Student: The target is the HigB family toxin of a type II toxin-antitoxin system, from the PVC group of bacteria.
Target sequence: MRIIKEAFLVAAGREHPPAARHLEVWRTTVKAAAWRNLVDVRRSYPDTDAVKVRSGRQVLVFNVRRNDYRLIAAAHFNRQIVYTLRFMTHAEYSKDRWKETL
Starting binder: MSLFERLEKLFEEFEEKVDVDEDMVEFLEVFMDLVAFGADEEDLYELLEDYLKDLSDEDKKVFKEFFAEFMKVFAKYKAEKENQ

The two are predicted to dock like this:
Amino acid sequence: MRIIKEAFLVAAGREHPPAARHLEVWRTTVKAAAWRNLVDVRRSYPDTDAVKVRSGRQVLVFNVRRNDYRLIAAAHFNRQIVYTLRFMTHAEYSKDRWKETL
Amino acid sequence: MSLFERLEKLFEEFEEKVDVDEDMVEFLEVFMDLVAFGADEEDLYELLEDYLKDLSDEDKKVFKEFFAEFMKVFAKYKAEKENQ
Repeated sequence: MRIIKEAFLVAAGREHPPAARHLEVWRTTVKAAAWRNLVDVRRSYPDTDAVKVRSGRQVLVFNVRRNDYRLIAAAHFNRQIVYTLRFMTHAEYSKDRWKETL
Repeated sequence: MSLFERLEKLFEEFEEKVDVDEDMVEFLEVFMDLVAFGADEEDLYELLEDYLKDLSDEDKKVFKEFFAEFMKVFAKYKAEKENQ
């Protein structure tokens, strides 16, 4: 699948150095993938959640570095596009504030 | 009418005037989703360039005329958001 915007992942890894290698693995995995639905996503990332945000749109929540971080992305399976949206610690994710801006 | 609603209306008007196929509808939905998620102009132009590659020169012209108007409104929308 195509990632928009890959620069987001680089910036996230710089902000959170312990996650940088795991984000590079995620980037490589997604670029090689041809996910058609959430079932295909969960074959690669079993703990991925689909979450509805304030706009009513659906996003995917990936665990990064076990449970330490969350990567929020939108997927458009028919267009084979993943759009990176947010990256945060589990603690910040659990506050649910990130849903208010999406 | 907000600038976001103006952007939505532009797409609705385009879809009414052009006989859109399923692939074009899916593209327009993805494009508008990125706008709603707060994409910048660079992200939107990247998506547009990828879509336009596979179109005939005639279809490219039609899309380019529409997106010229859309991106003009979008620039105002982003400027308004940055001033809040």
Every structure and every outcome we discuss is computed by a model; none has been measured in an experiment.

Student: The first trial is D33E. Asp33 is in the binder's helix 2, where it packs on the target's Arg57 and His76 and forms a salt bridge with Arg57. What does one extra carbon do?

Tutor: The predictions put the two designs about level, so the working design keeps Asp33. Glu33 holds the same packing and the same salt bridge, and adds a hydrogen bond to His76. The likely reason for so little change is that both side chains carry the negative charge that suits Arg57.

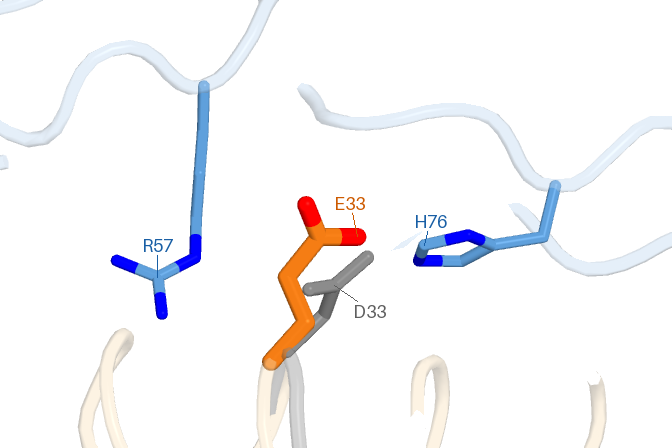
Close-up of D33E with the target's Arg57 and His76, the old side chain in gray, the new one in orange and the target's residues in blue. These views use one predicted model apiece and draw its polar contacts as dashes; the text follows the consensus of the predictions, so the two can differ.

Student: Next come two replacements together in helix 2, E26W/L34R. Glu26 packs on the target's Asn78 and hydrogen-bonds to it, while Leu34 packs on the target's Tyr83. How does the pair fare?

Tutor: It is predicted to destabilize the complex severely, and neither replacement is kept. The model can't place the variant with any confidence, so there are no new contacts to read. Trp26 lacks the acid group of Glu26, and Arg34 brings a charge to a spot where a greasy side chain met an aromatic ring. Either could plausibly hurt, but this trial can't say which one does.

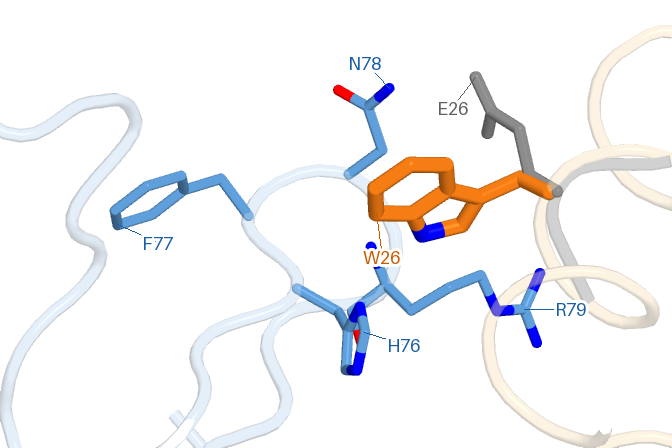
Close-up of E26W, laid onto the earlier design's pose, with the target's His76, Phe77, Asn78 and Arg79.

Student: Now A39S, in the loop between helices 2 and 3. Ala39 only grazes the target's Tyr83. Does a small hydroxyl matter there?

Tutor: It does: a plain predicted loss, so Ala39 stays. The variant's pose is uncertain, and the old contact is too slight to explain the result. One tentative inference is that a polar group is less welcome than a plain methyl beside Tyr83.

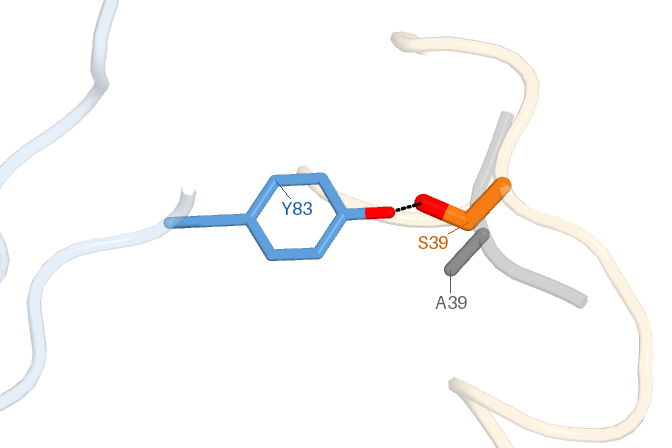
Close-up of A39S with the target's Tyr83.

Student: The following trial is D23S, near the start of helix 2. Asp23 makes a salt bridge with the target's Arg79. What if the charge goes?

Tutor: Almost nothing changes in the predicted ranking, and the working design keeps Asp23. Ser23 exchanges the salt bridge for a hydrogen bond to the same arginine. Presumably that polar contact makes up for much of the lost charge pairing.

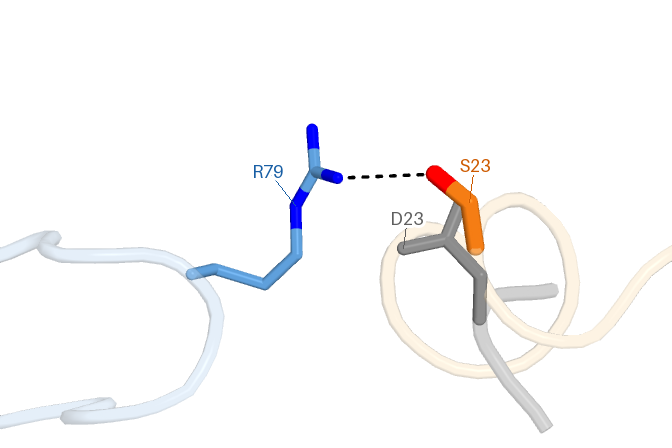
Close-up of D23S with the target's Arg79.

Student: On to helix 3, and D50F. Asp50 packs on the target's Arg2 and forms a salt bridge with it. Phenylalanine would give that up.

Tutor: Even so, the replacement is computed to be favorable, by a clear margin, and Phe50 joins the working design. It still packs on Arg2 and now reaches the target's Ile4 as well. Elsewhere, Glu26 shifts from Asn78 to Arg79, Asp43 gains packing on Tyr83, and Asp33 no longer packs on Arg57. The likely gain is that a large aromatic ring can cover both the isoleucine and the arginine's side chain, which a short acid can't.

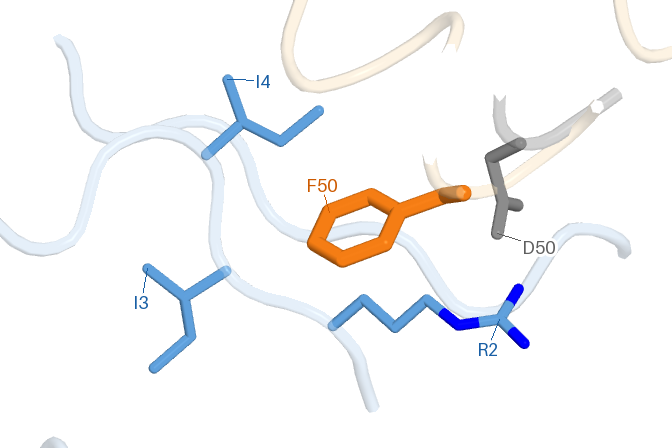
Close-up of D50F with the target's Arg2, Ile3 and Ile4.

Student: With Phe50 in place, the next trial is D43Y, also in helix 3. Asp43 packs on the target's Ile4 and Tyr83, pairs its charge with Lys5 and hydrogen-bonds to Tyr83. Could another aromatic residue help here too?

Tutor: No, the predicted loss is large, and Asp43 remains. The model finds no pose it trusts for the variant. Tyrosine is much bulkier and has no negative charge to offer Lys5, which probably accounts for at least part of the damage.

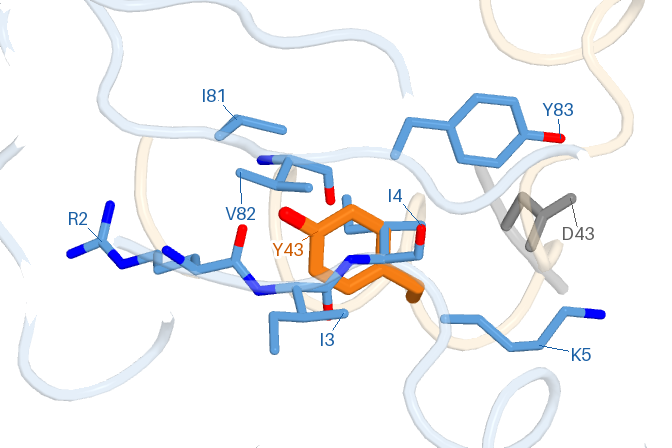
Close-up of D43Y, laid onto the earlier design's pose, with the target's Arg2, Ile3, Ile4, Lys5, Ile81, Val82 and Tyr83.

Student: Back in helix 2, the trial is V30W. Val30 packs on the target's His76 and Arg79. Would a much larger side chain bury more surface?

Tutor: It touches more residues, yet it is computed to be unfavorable, a plain loss, and Val30 stays. Trp30 packs on Ala74, Ala75, His76 and Tyr83 but leaves Arg79. Phe27 and Asp54 pick up contacts with Arg79, while Glu26 loses its packing there, Asp33 loses His76 and Phe37 loses Val59. Tryptophan's size probably displaces its neighbors, so the new contacts come at the expense of old ones.

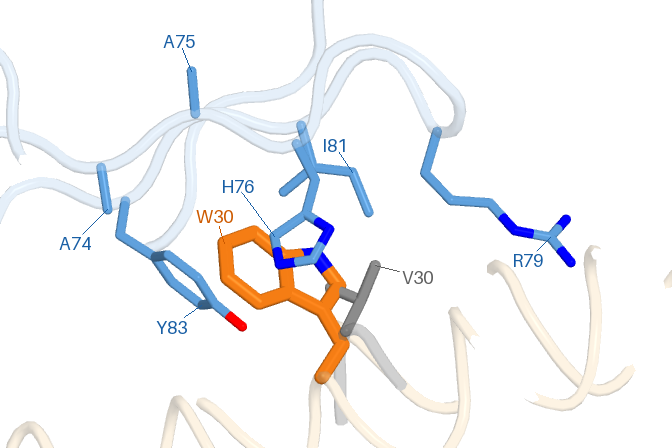
Close-up of V30W with the target's Ala74, Ala75, His76, Arg79, Ile81 and Tyr83.

Student: What about going the other way at the same position, with V30S?

Tutor: That is predicted to destabilize the complex badly, more so than tryptophan, and the working design again keeps Val30. No reliable pose comes out for the variant. Serine is smaller and polar, so it likely can't replace valine's nonpolar packing against His76 and Arg79.

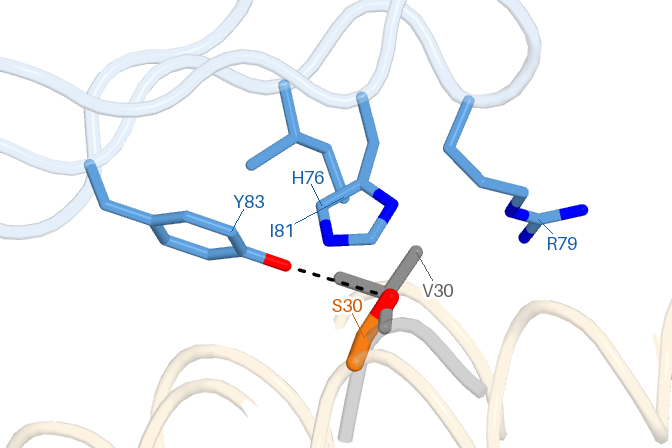
Close-up of V30S with the target's His76, Arg79, Ile81 and Tyr83.

Student: Next is E46Q, in helix 3. Glu46 packs on the target's Lys5. Removing a negative charge next to a lysine sounds risky.

Tutor: The prediction goes against that intuition: a clear gain, and Gln46 enters the working design. It keeps its packing on Lys5 and adds packing on Ile4, and Glu26 packs on Asn78 once more. Glu46 had no salt bridge with Lys5 in the model, so little pairing was given up. A neutral side chain may simply sit more comfortably against Ile4.

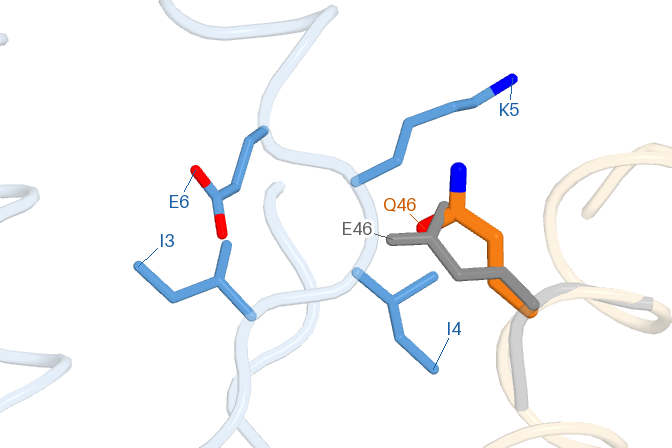
Close-up of E46Q with the target's Ile3, Ile4, Lys5 and Glu6.

Student: Then L34M, in helix 2. In the working design, Leu34 packs on the target's Ile4 and Tyr83. Does the shape of the greasy side chain matter?

Tutor: Hardly at all, according to the model. The result is roughly even, and Leu34 is retained. Met34 packs on the same two residues, and the only noted cost is Glu26's packing on Asn78. Two nonpolar side chains of similar size seem to be interchangeable here.

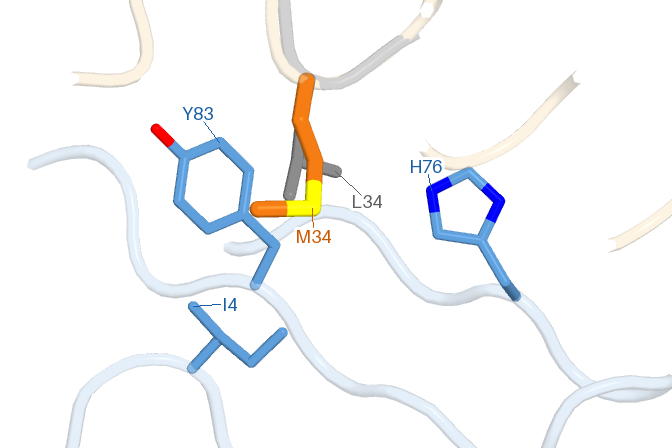
Close-up of L34M with the target's Ile4, His76 and Tyr83.

Student: The next trial returns to Asp43 with D43V. The residue still packs on the target's Ile4 and Tyr83, hydrogen-bonds to Tyr83 and pairs with Lys5. Valine is closer to aspartate in size than tyrosine is.

Tutor: The similar size doesn't rescue it. The predicted loss is large, the variant has no dependable pose, and Asp43 stays. Valine can offer neither a charge to Lys5 nor a side-chain hydrogen bond to Tyr83. Since tyrosine also lacks the charge, its absence is a reasonable explanation for both failures.

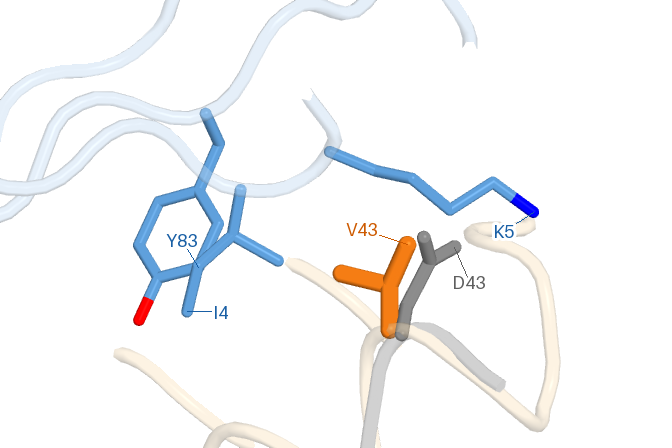
Close-up of D43V with the target's Ile4, Lys5 and Tyr83.

Student: Now two phenylalanines of helix 2 change at once, F27D/F37N. Phe27 packs on the target's Arg79. Phe37 packs on Arg57, Val59, Ala74, Tyr83, Leu85 and Leu102.

Tutor: The pair is predicted to be far worse, and both phenylalanines are kept. The model gives no pose worth reading. Polar side chains probably can't fill in for the aromatic packing, above all in the largely greasy pocket around residue 37. Still, the two replacements came together, so the loss can't be divided between them here.

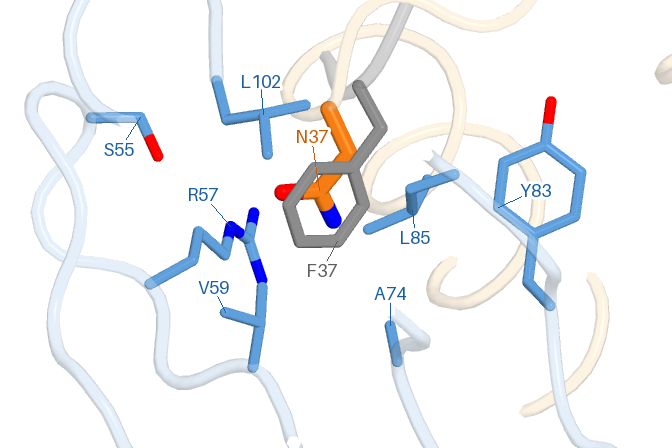
Close-up of F37N with the target's Ser55, Arg57, Val59, Ala74, Tyr83, Leu85 and Leu102.

Student: D23E is next. In the current model, Asp23 scarcely contacts the target's Arg79. Might a longer acid reach it better?

Tutor: It does reach, packing on Arg79 and forming a salt bridge, but the ranking is essentially unchanged, so Asp23 stays. Serine also came out level here, which suggests that this position contributes little beyond a polar contact with Arg79.

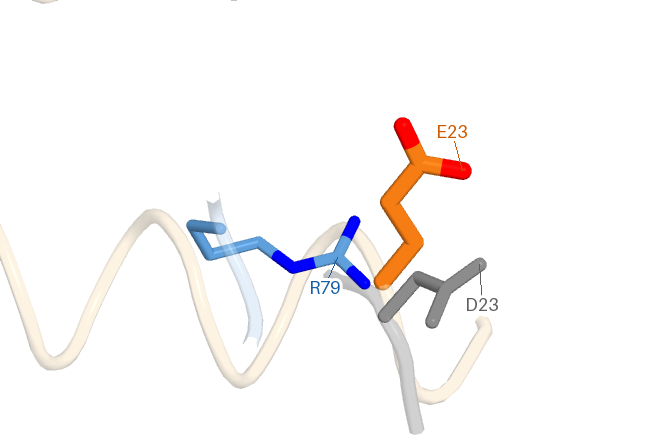
Close-up of D23E with the target's Arg79.

Student: The following trial changes Phe37 alone: F37V. Valine is still nonpolar, so does it preserve what phenylalanine does against Arg57, Val59, Ala74, Tyr83, Leu85 and Leu102?

Tutor: It doesn't. A large loss is predicted, with no trustworthy pose, and Phe37 remains. Because this replacement stands alone, it shows that position 37 is sensitive in its own right. Valine is greasy but much smaller and has no ring, so it probably leaves part of the pocket empty.

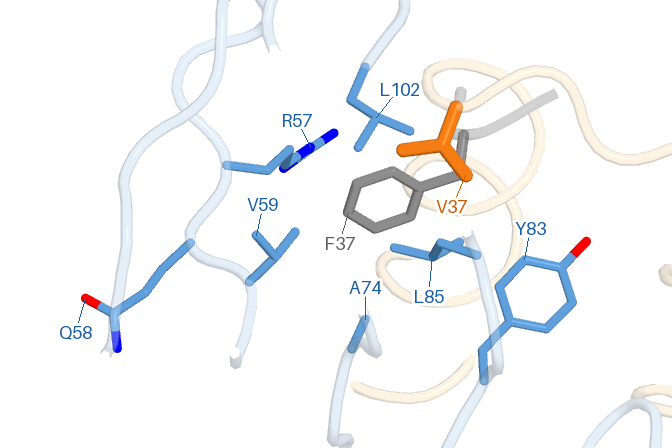
Close-up of F37V with the target's Arg57, Gln58, Val59, Ala74, Tyr83, Leu85 and Leu102.

Student: Next, A36Q/D43E. Ala36, in helix 2, just brushes the target's Arg57. Asp43 has its familiar contacts with Ile4, Lys5 and Tyr83, and glutamate would keep the charge.

Tutor: Together they are computed to be strongly unfavorable, and neither is carried forward. The model has no confidence in the variant's pose. Glutamate is longer than aspartate and glutamine is much larger than alanine, so crowding at either place is possible. Nothing here separates the two.

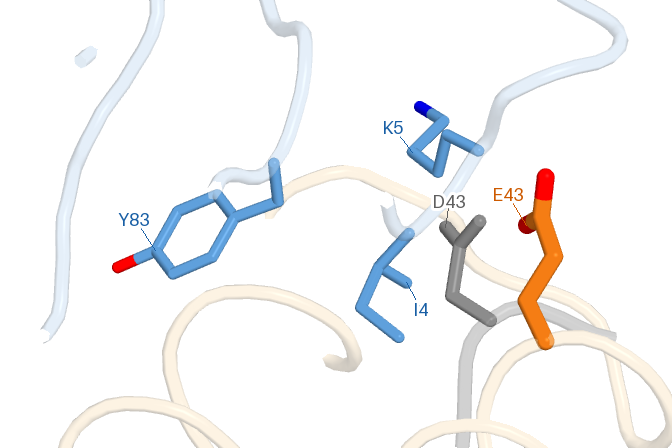
Close-up of D43E with the target's Ile4, Lys5 and Tyr83.

Student: Another pair follows: D40G/F50Y. Asp40, in the loop, makes a salt bridge with the target's Lys5. Phe50 packs on Arg2, Ile4 and Ile81, and its backbone hydrogen-bonds to Arg2.

Tutor: The model predicts a large loss, and the working design keeps Asp40 and Phe50. Gly40 has no lasting contact with the target. Tyr50 still packs on Arg2 and Ile4, but the packing on Ile81 and the backbone hydrogen bond disappear. Glu42 also stops packing on Lys5, and the binder's Lys53 comes near Arg2, positive beside positive. Losing the acid that paired with Lys5 is a likely contributor, though the share of each replacement is unknown.

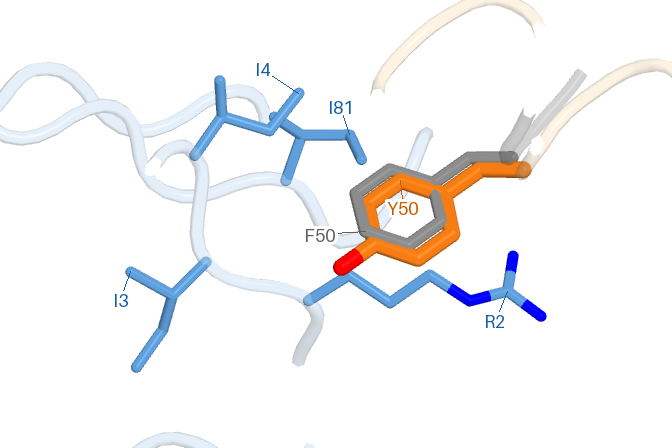
Close-up of F50Y with the target's Arg2, Ile3, Ile4 and Ile81.

Student: The loop comes up again with A39P. Ala39 has only its faint contact with the target's Tyr83.

Tutor: This replacement is predicted to destabilize the complex severely, and Ala39 stays. Pro39 has no steady contact with the target. Asp43 gains packing on Lys5 and Tyr51 on Arg79, while Leu34 loses Ile4 and Gln46 loses Lys5. Proline is bulkier than alanine and stiffens the backbone, so it may disturb how the two helices sit, but the contacts alone don't prove that.

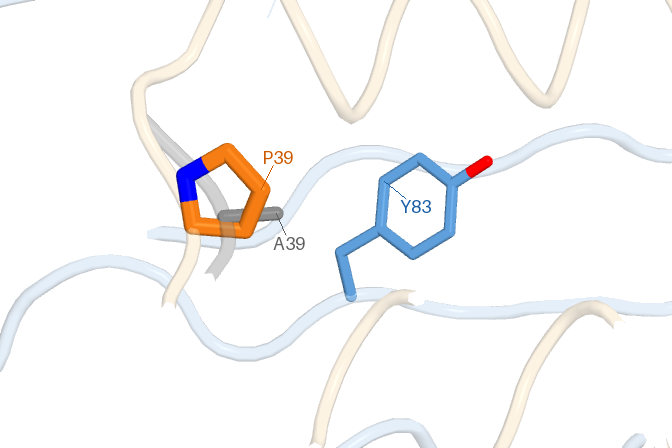
Close-up of A39P with the target's Tyr83.

Student: Now V30I/Y51T. Val30 packs on the target's His76 and Arg79, and Tyr51, in helix 3, has no steady contact with the target in the working design.

Tutor: The pair is predicted to stabilize the complex, a clear gain, and both replacements are carried forward. Ile30 packs on the same two residues, and Thr51 still makes no lasting contact. Glu26 gains a salt bridge with Arg79 and loses its packing on Asn78, while Asp54 gains a salt bridge with Arg2. Isoleucine's slightly larger nonpolar side chain may suit the site, but the gain belongs to the pair until each is tried alone.

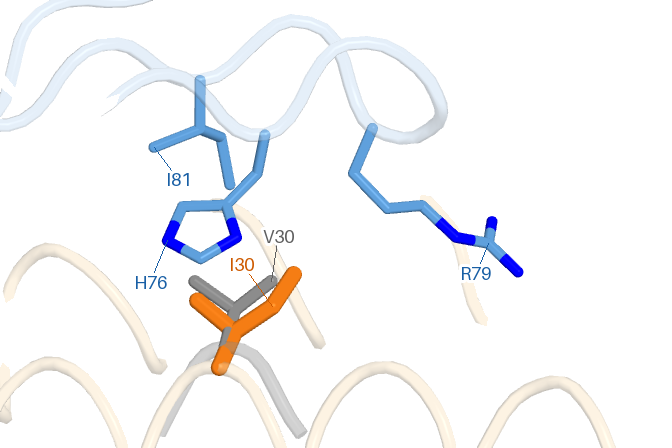
Close-up of V30I with the target's His76, Arg79 and Ile81.

Student: Then D33S, in helix 2. Asp33 has its salt bridge with the target's Arg57 and packs on His76. Is the charge needed?

Tutor: Apparently not much: the predicted result is about even, and Asp33 is retained. Ser33 gives up the salt bridge and hydrogen-bonds to His76. Glu26 also loses its hydrogen bond to Asn78 and its packing on Arg79. The new polar contact may offset part of what is lost.

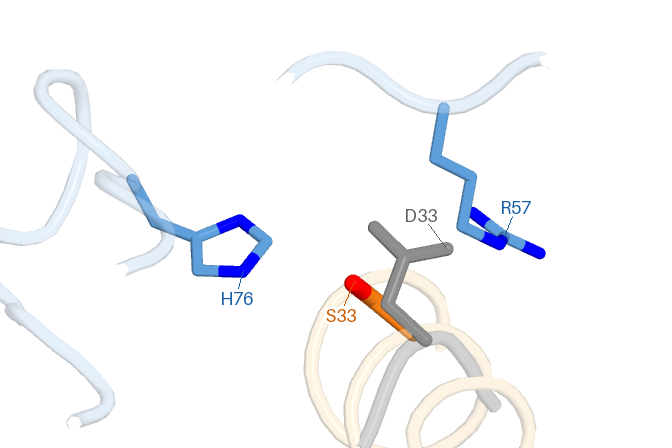
Close-up of D33S with the target's Arg57 and His76.

Student: So which design comes out on top?

Tutor: The working design as it now stands, with D50F, E46Q, V30I and Y51T. It is predicted to be far better than the starting binder, and its modelled interface is a confident one.
Final binder: MSLFERLEKLFEEFEEKVDVDEDMVEFLEIFMDLVAFGADEEDLYQLLEFTLKDLSDEDKKVFKEFFAEFMKVFAKYKAEKENQ

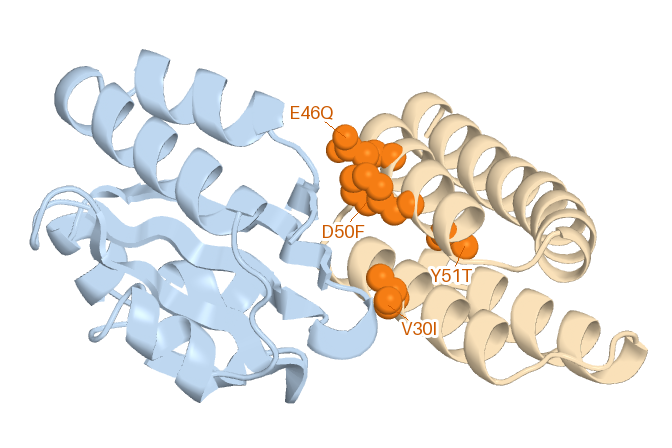
The whole final complex, with the target in pale blue, the binder in pale orange and the side chains that differ from the start as orange spheres.

Student: What, then, does this target want from a binder?

Tutor: The predictions favor a greasy core ringed by well-placed acids. At the core, position 37 wants phenylalanine, facing Val59, Ala74, Tyr83, Leu85 and Leu102; valine alone is badly unfavorable there. Position 34 accepts leucine or methionine against Ile4 and Tyr83. Position 30 favors a mid-sized aliphatic: serine and tryptophan both lose, while isoleucine gains, though only alongside Y51T.

On helix 3, position 50 favors phenylalanine over aspartate, packing across Arg2, Ile4 and Ile81. Tyrosine there remains unresolved, because it was tried only with D40G. Position 46 favors neutral glutamine over glutamate, even beside Lys5.

Among the acids, Asp43 matters most in these trials. It serves Lys5 and Tyr83 together, and neither tyrosine nor valine replaces it; glutamate failed only in company with A36Q. Asp40 also pairs with Lys5, but its own weight is untested. Positions 23 and 33 are forgiving: aspartate, glutamate and serine rank about level at each, so a polar contact with Arg79 or His76 seems to be enough.

What to avoid is a shrunken side chain at position 37, a polar one at position 30, loss of the acid at position 43, and serine or, worse, proline at position 39 in the loop. The broader lesson is that more contacts don't guarantee a better prediction, as tryptophan at position 30 shows, and that a salt bridge can be worth trading for good packing, as phenylalanine at position 50 shows.